Scientist: A lone phenylalanine sits among the strands of this site, which also holds several lysines. The target is the ATP synthase epsilon chain of Mycoplasmoides gallisepticum: MVKLKVLSPNGTLFDEKIEMVIVKGAEGYAGFMRNTQPSIFAINNSVGYITYPDKTKKSVVIENATLYCNKDLIKIFALDFVIADNLSYDEIMKRKKDLESKIKDTTDTKELIRLQHALDIELLKLKEAK

The starting binder is an antibody Fv: VH: EVQLVQSGAEVKKPGSSVKVSCKASGYTFTDYEIHWVRQAPGQGLEWIGEIVPALGFANYNQKFKDRATLTVDKSTSTAYMELSSLRSEDTAVYYCARLLVGAEAMEVFDIWGQGTLVTVSS VL: DIQMTQSPSSVSASVGDRVTITCKASQGIENEVAWYQQKPGKSPKLLIYANGRLMSGVPSRFSDSGSGTDFTLTISSLQPEDFATYFCQQGYKSPLTFGGGTKVEIK

Here is the predicted structure of the unmutated complex.
Amino acid sequence: MVKLKVLSPNGTLFDEKIEMVIVKGAEGYAGFMRNTQPSIFAINNSVGYITYPDKTKKSVVIENATLYCNKDLIKIFALDFVIADNLSYDEIMKRKKDLESKIKDTTDTKELIRLQHALDIELLKLKEAK
Amino acid sequence: EVQLVQSGAEVKKPGSSVKVSCKASGYTFTDYEIHWVRQAPGQGLEWIGEIVPALGFANYNQKFKDRATLTVDKSTSTAYMELSSLRSEDTAVYYCARLLVGAEAMEVFDIWGQGTLVTVSS
Amino acid sequence: DIQMTQSPSSVSASVGDRVTITCKASQGIENEVAWYQQKPGKSPKLLIYANGRLMSGVPSRFSDSGSGTDFTLTISSLQPEDFATYFCQQGYKSPLTFGGGTKVEIK
Repeated sequence: MVKLKVLSPNGTLFDEKIEMVIVKGAEGYAGFMRNTQPSIFAINNSVGYITYPDKTKKSVVIENATLYCNKDLIKIFALDFVIADNLSYDEIMKRKKDLESKIKDTTDTKELIRLQHALDIELLKLKEAK
Repeated sequence: EVQLVQSGAEVKKPGSSVKVSCKASGYTFTDYEIHWVRQAPGQGLEWIGEIVPALGFANYNQKFKDRATLTVDKSTSTAYMELSSLRSEDTAVYYCARLLVGAEAMEVFDIWGQGTLVTVSS
Repeated sequence: DIQMTQSPSSVSASVGDRVTITCKASQGIENEVAWYQQKPGKSPKLLIYANGRLMSGVPSRFSDSGSGTDFTLTISSLQPEDFATYFCQQGYKSPLTFGGGTKVEIK
């Protein structure tokens, strides 16, 4: 087993023992588990997967993250990290509609790119929400 | 051979700040986490926070998050802890400690600095 | 936060005595307890963790046990160099927390 600790600017988002975490980078998916060599891995805005010691599997939506691992500890530094079971369809839809409205009203190219990235995150969450 | 050497004792006035240094030697600085722990006179130990030197990313005990800042300088293999808005209850010995790798997913400390006494006097 | 309640606060014992120190966690932490020795004017030294993970150079007279919330450190035959204060620490979740300490005095 390995400890996964997920940290954000606002504090700890996750702090549990797991068997493995699968995350997506620029070159595809990578799995991290006990005895992984010291590594740093950039995580795309994406859906990852956690396998718990009881073999239960959960998906997670990850925003703007970097993974550090060293043998039996994995630390992810993320803007957001949300287990799919904790997602609210209604809240996601509300944020999605707000973003779509802002995109329609925006003429600044940098702001449009930022808003589109935020919308992409909500769409990832929507796909994983029940 | 592996050691953490901290800066010397400090005397500070209430409301000021202190910055304690912790220089690592005998190992690859970026391969290990550094944590900070303090001990008030005659008291137990209190965890302040952690930093990952490879990334410079820190995490804090909620009690300290508004006043503590952990940083590193990779070029000198040195970690720093700064504590602002000092009060008399901040009088303590401040330790840096290295996280033991391979400790069965536990966070425990195998190497400690010698400690830095910070005295906050009115 | 997980509170670690350590007892006794002090104990006086003779060389050769068996000394037992206890820690109680405010919630279940499996076996994720570590024990430190601290001599006057010195920094803590990690002795043992996770039920029997003895650090290199630590004498085998030190042992630990426990699961869930109740944990012990035992010194099977106290030696003069064991005069020190001992602390437990939970390594289970942040913030990491320590017991209040037990001062072991040699008669």

Colleague: Every structure and binding outcome here is computed, and none is measured. Numbering runs sequentially along each chain. Binder residues carry VH or VL, and all others are the target's.

Scientist: The first round changes VH leucine 55 to tyrosine, VL glutamate 32 to aspartate, VL lysine 93 to arginine and VL serine 94 to aspartate. What happens?

Colleague: Originally VH Leu55 rests against Ile40, Thr66 and Phe77, VL Glu32 pairs with Lys17, VL Lys93 touches Asp15, and VL Ser94 hydrogen-bonds to Lys5 and Asp15. The set is expected to help and becomes the running best. VH Tyr55 trades Ile40 for Tyr68, VL Asp32 keeps Lys17, and VL Arg93 bonds to Asp15's backbone. VL Asp94 gains a salt bridge with Lys5 and a hydrogen bond to Thr12, though it sits near the like-charged Asp15. Aromatic packing and charge pairing may both contribute, but no substitution can be credited alone.

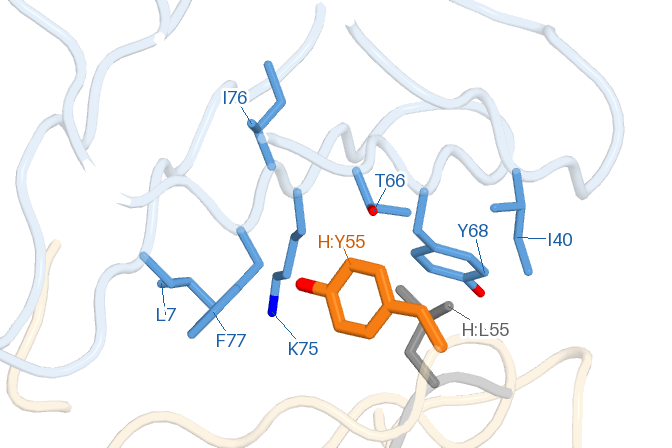
VH leucine 55 to tyrosine near Thr66, Tyr68 and Phe77, with the old side chain gray, the new one orange and target residues blue. These views use one predicted model apiece and draw its polar contacts as dashes; the text counts only contacts that most of the models share.

Scientist: What about VH glutamate 50 to tryptophan, VH asparagine 59 to lysine, VH alanine 105 to aspartate and VL aspartate 94 to lysine?

Colleague: VH Glu50 pairs with Lys5 and Lys75, VH Asn59 meets Leu7 and Thr12, VH Ala105 touches Val2, Lys17 and Asp72, and VL Asp94 pairs with Lys5. This variant is expected to be a far weaker binder and is dropped. Its placement is too uncertain to read contacts from, but removing acids and adding positive charge near Lys5 plausibly causes repulsion.

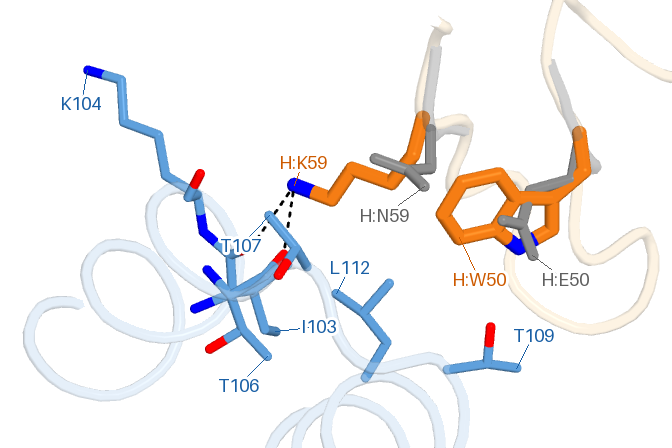
VH asparagine 59 to lysine and VH glutamate 50 to tryptophan, with the old binder overlaid on the new pose and target Ile103, Lys104 and Thr107 drawn.

Scientist: And VH phenylalanine 57 to methionine?

Colleague: The ring lies against Phe77. No real change in binding is expected, so the running best stands. Methionine also reaches Phe77, suggesting that this contact needs no aromatic partner.

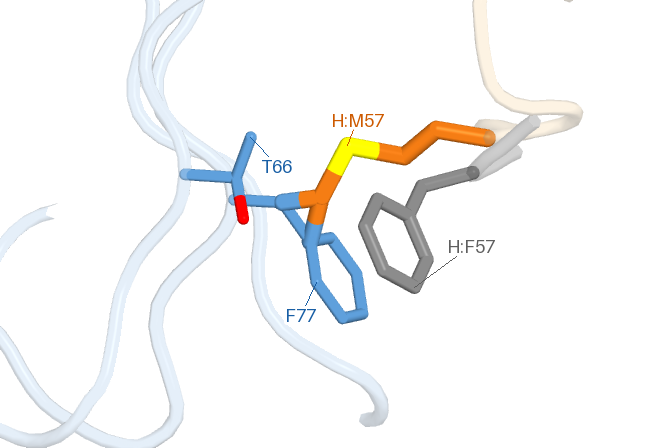
VH phenylalanine 57 to methionine beside target Thr66 and Phe77.

Scientist: How does VL tyrosine 92 to tryptophan fare?

Colleague: The tyrosine's backbone hydrogen-bonds to Lys3. The substitution is expected to hurt and is not kept. Tryptophan retains that bond and adds packing against Lys17, so the contacts don't explain the loss.

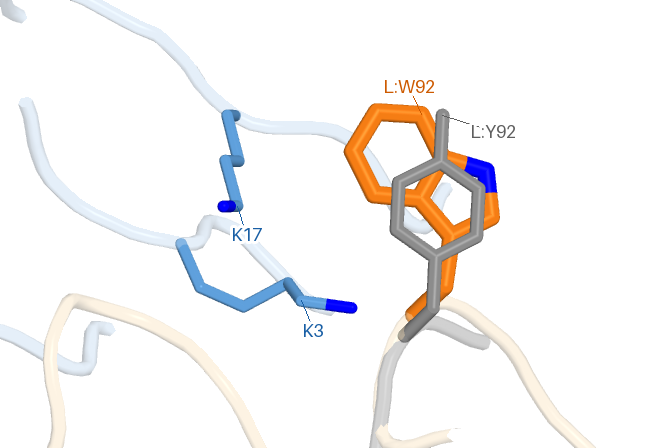
VL tyrosine 92 to tryptophan beside target Lys3 and Lys17.

Scientist: Suppose we take VH alanine 105 to asparagine, in CDR-H3?

Colleague: The alanine nestles against Val2 and Lys17, with its backbone bonded to Asp72. The result is expected to be a weaker binder, so alanine stays. Asparagine adds hydrogen bonds to Arg34 and Met1's backbone but leaves Val2, while VH Leu99 loses Leu73. The new bonds may not repay the cost of stripping water from an amide.

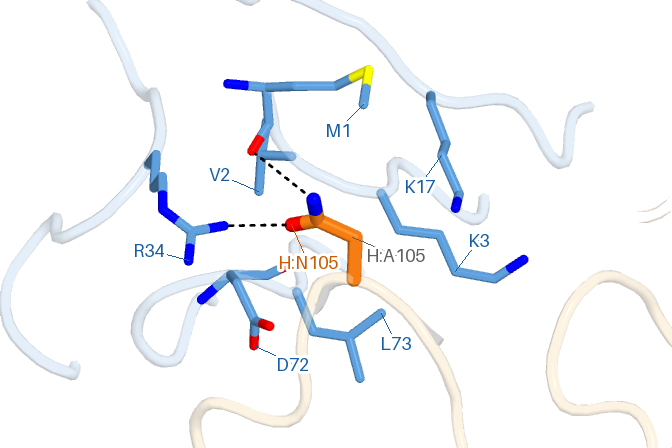
VH alanine 105 to asparagine among target Met1, Val2, Lys17, Arg34 and Asp72.

Scientist: What does VH phenylalanine 57 to leucine do?

Colleague: The ring's partner is again Phe77. Binding is expected to stay about level, and phenylalanine remains. Leucine keeps that contact, so several hydrophobic shapes seem acceptable here.

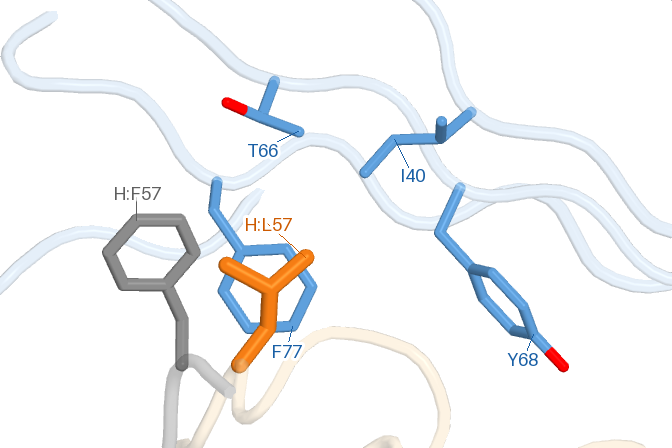
VH phenylalanine 57 to leucine near target Ile40, Thr66, Tyr68 and Phe77.

Scientist: And VH alanine 103 to lysine?

Colleague: This alanine holds Asp72 through its backbone. Lysine is expected to hurt and is set aside. Its backbone bonds to Arg34 instead, and VH Glu104 and VH Ala105 also let go of Asp72. A positive charge near Arg34 may push the loop out of position.

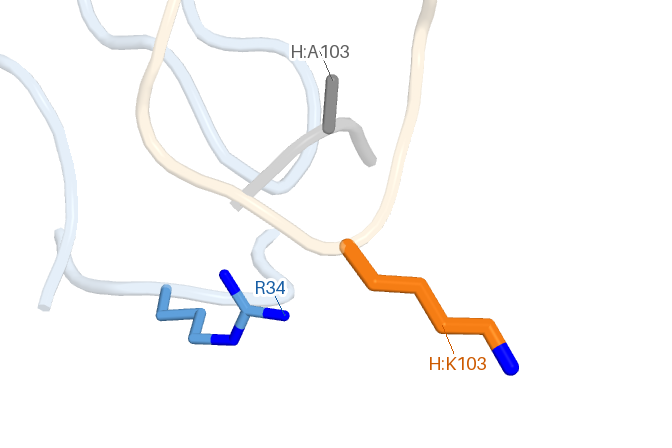
VH alanine 103 to lysine near target Arg34, with the old binder overlaid on the new pose.

Scientist: What comes of shortening VH glutamate 50 to aspartate?

Colleague: Glutamate forms salt bridges with Lys5 and Lys75. Little difference is expected, and the running best holds. Aspartate reaches only Lys75, which suggests the link to Lys5 is dispensable, perhaps because VL Asp94 also pairs with that lysine.

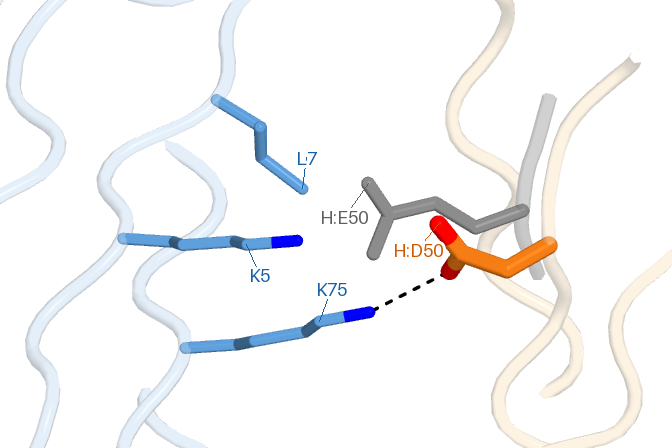
VH glutamate 50 to aspartate beside target Lys5, Leu7 and Lys75.

Scientist: How about VH alanine 54 to phenylalanine?

Colleague: The alanine sits against Ile40 and Tyr68. This design is expected to be a weaker binder and goes no further. The ring finds no new partner, while VH Glu33 loses packing against Lys75 and VH Val101 leaves Asn70. Perhaps a methyl group already fills the space.

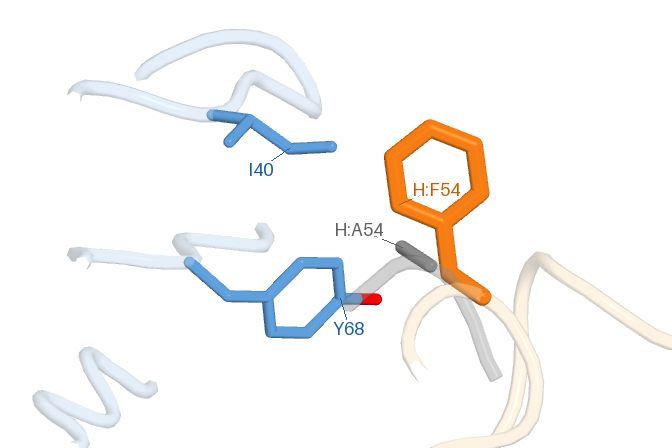
VH alanine 54 to phenylalanine beside target Ile40 and Tyr68.

Scientist: And VH valine 101 to phenylalanine?

Colleague: Valine leans on Asn70 and Lys71. The substitution is expected to hurt, so valine stays. Phenylalanine keeps Asn70 but swaps Lys71 for Leu73, and may be too bulky to follow this turn of the target.

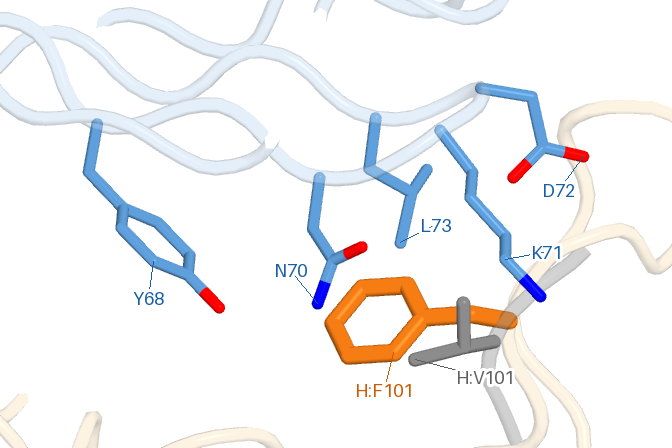
VH valine 101 to phenylalanine near target Asn70, Lys71 and Leu73.

Scientist: What does VH glutamate 50 to tryptophan do by itself?

Colleague: It replaces the acid paired with Lys5 and Lys75. A weaker binder is expected, and it is discarded. Tryptophan lies against Leu7, Lys75 and Phe77, but its fit apparently fails to make up for the lost salt bridges.

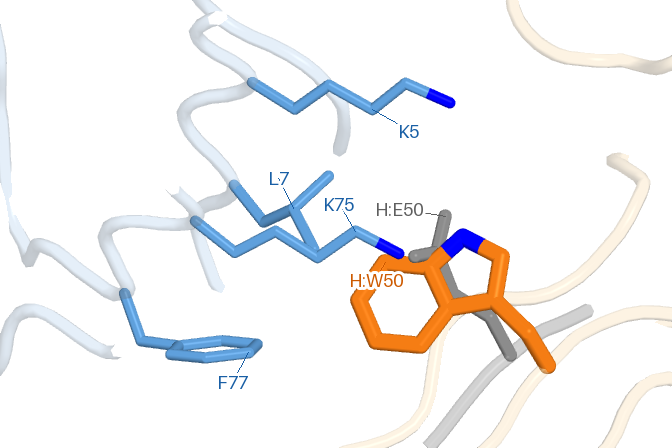
VH glutamate 50 to tryptophan among target Lys5, Leu7, Lys75 and Phe77.

Scientist: This round combines VH phenylalanine 57 to methionine, VH valine 101 to glycine, VH alanine 105 to glycine and VL arginine 93 to lysine. How does it compare?

Colleague: In that order, the old residues touch Phe77; Asn70 and Lys71; Val2, Lys17 and Asp72; and Asp15. Together the substitutions are expected to hurt, and none carries forward. VH Met57 adds Tyr68 and VL Lys93 pairs with Glu16, but VH Gly101 only grazes the target and VH Gly105 keeps just its backbone bond to Asp72. Lost packing and a floppier loop are plausible causes, though neither is isolated.

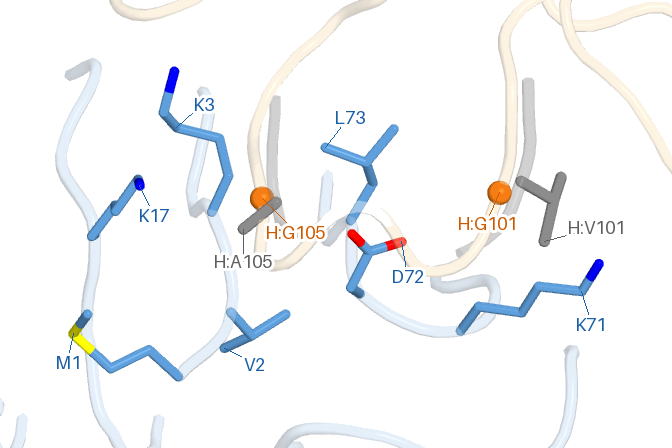
VH alanine 105 to glycine and VH valine 101 to glycine near target Val2, Lys17, Lys71 and Asp72.

Scientist: What about VH glutamate 33 to isoleucine?

Colleague: The glutamate lies along Lys75 and pairs with its charge. The swap is expected to be roughly neutral and is not adopted. Isoleucine touches Lys75 and Tyr68, so hydrophobic contact may offset the missing salt bridge.

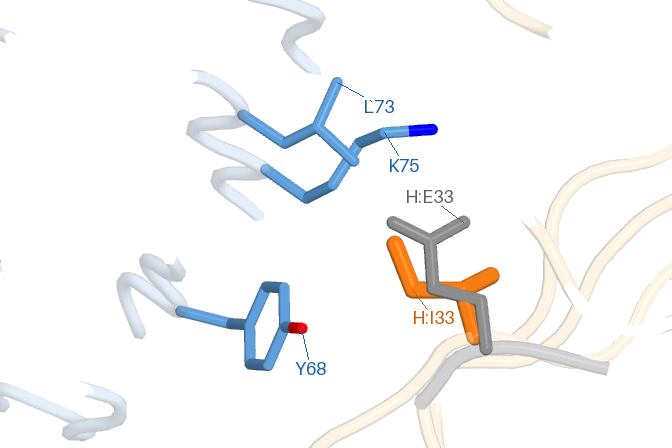
VH glutamate 33 to isoleucine near target Tyr68, Leu73 and Lys75.

Scientist: And VH alanine 103 to glutamate?

Colleague: Alanine's contact is the backbone bond to Asp72. Expected binding is about the same, leaving the running best unchanged. Glutamate keeps that bond and forms a salt bridge with Arg34, while VH Gly102 loses Asp72. An acid seems to suit this neighbourhood better than lysine does, without improving on alanine.

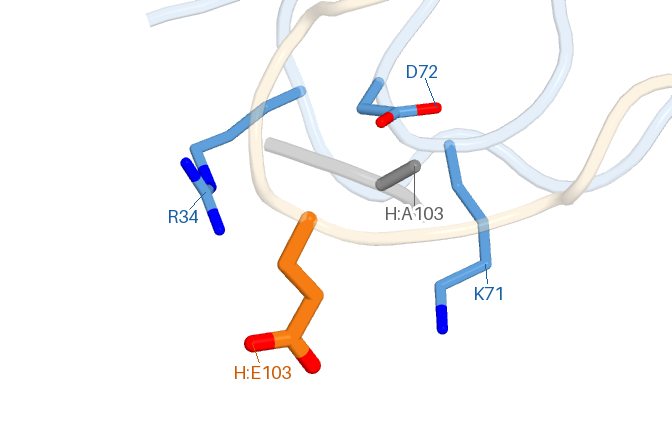
VH alanine 103 to glutamate near target Arg34 and Asp72, with the old binder overlaid on the new pose.

Scientist: How does VH glutamate 50 to phenylalanine turn out?

Colleague: The glutamate still pairs with Lys5 and Lys75. This variant is expected to be a stronger binder and becomes the running best. The ring settles against Leu7, Lys75 and Phe77, and VH Phe57 now reaches Ile40 and Thr66. Tryptophan has the same partners, so contacts alone don't separate them. The smaller ring probably fits this hydrophobic patch well enough to outweigh the salt bridges, while other acids still serve the lysines.

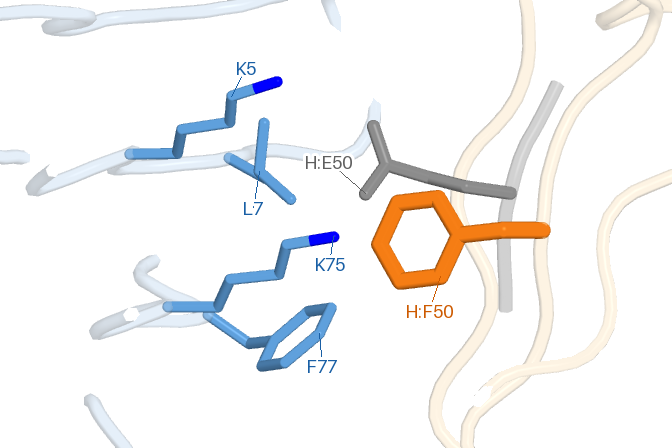
VH glutamate 50 to phenylalanine among target Lys5, Leu7, Lys75 and Phe77.

Scientist: From there, what about VH tyrosine 55 to leucine, VH phenylalanine 57 to methionine, VL aspartate 32 to glycine and VL aspartate 94 to serine?

Colleague: VH Tyr55 covers Ile40 and Tyr68, VH Phe57 covers Ile40, Thr66 and Phe77, and the VL aspartates pair with Lys17 and Lys5 respectively. No appreciable change is expected, so the set is not kept. VH Leu55 meets Ile40, Thr66 and Phe77, and VH Met57 meets Thr66 and Phe77. VL Gly32 has no lasting contact, and VL Ser94 hydrogen-bonds to Lys5. Either those salt bridges matter little, or the repacking compensates.

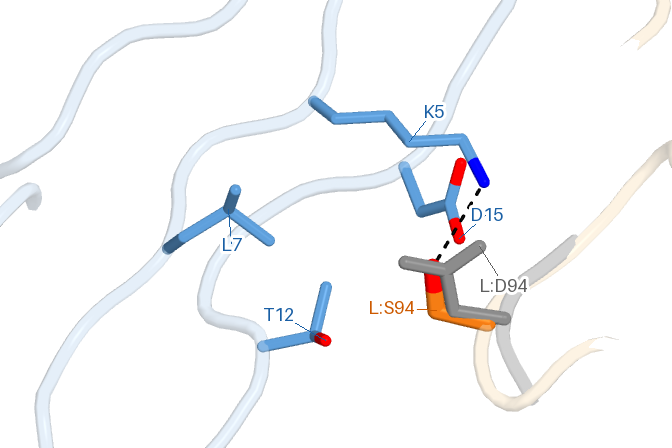
VL aspartate 94 to serine near target Lys5, Thr12 and Asp15.

Scientist: And VH phenylalanine 57 to methionine alone, on this running best?

Colleague: The ring touches Ile40, Thr66 and Phe77. Methionine is expected to help slightly and is kept. It holds those contacts and adds Tyr68, while VH Gln62 reaches Asn10. Since the same substitution is neutral alongside VH Glu50, its flexibility may pay off only with VH Phe50 also against Phe77.

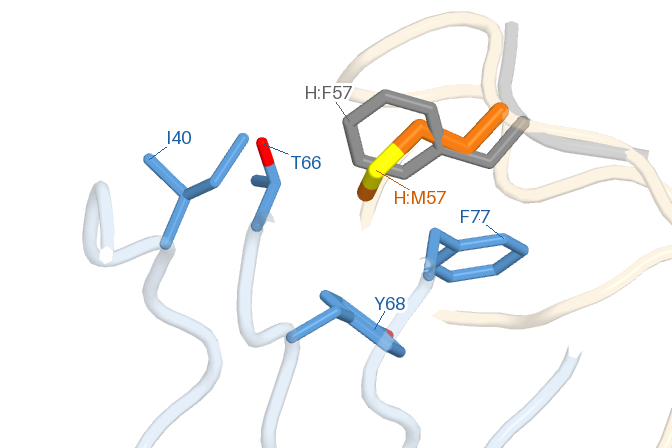
VH phenylalanine 57 to methionine among target Ile40, Thr66, Tyr68 and Phe77.

Scientist: Which design is best overall?

Colleague: That one, which is expected to be a far stronger binder than the start. It carries VH Phe50, VH Tyr55, VH Met57, VL Asp32, VL Arg93 and VL Asp94: VH: EVQLVQSGAEVKKPGSSVKVSCKASGYTFTDYEIHWVRQAPGQGLEWIGFIVPAYGMANYNQKFKDRATLTVDKSTSTAYMELSSLRSEDTAVYYCARLLVGAEAMEVFDIWGQGTLVTVSS VL: DIQMTQSPSSVSASVGDRVTITCKASQGIENDVAWYQQKPGKSPKLLIYANGRLMSGVPSRFSDSGSGTDFTLTISSLQPEDFATYFCQQGYRDPLTFGGGTKVEIK

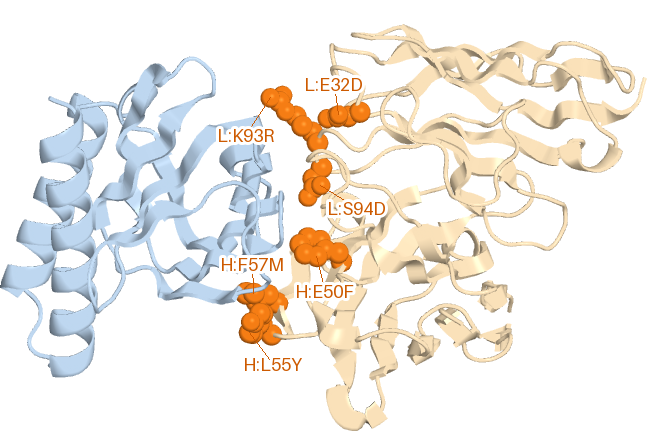
The whole final complex, with the target pale blue, the binder pale orange and side chains that differ from the start as orange spheres.

Scientist: So what does this target want from a binder?

Colleague: The predictions favor hydrophobic cover over Leu7, Ile40, Thr66, Tyr68 and Phe77, with phenylalanine at VH 50 and, narrowly, methionine at VH 57. Tyrosine serves at VH 55, though its contribution is never isolated. Around that patch, VH Glu33, VH Glu107, VL Glu30, VL Asp32 and VL Asp94 meet Lys5, Lys17 and Lys75, although not every salt bridge appears necessary. In CDR-H3, the predictions favor valine at VH 101, alanine at VH 105 and a backbone bonded to Asp72. They disfavor tryptophan at VH 50 or VL 92, phenylalanine at VH 54 or VH 101, lysine at VH 103 and asparagine at VH 105. Less certainly, they also argue against extra glycines in CDR-H3 and lysines facing the target's own.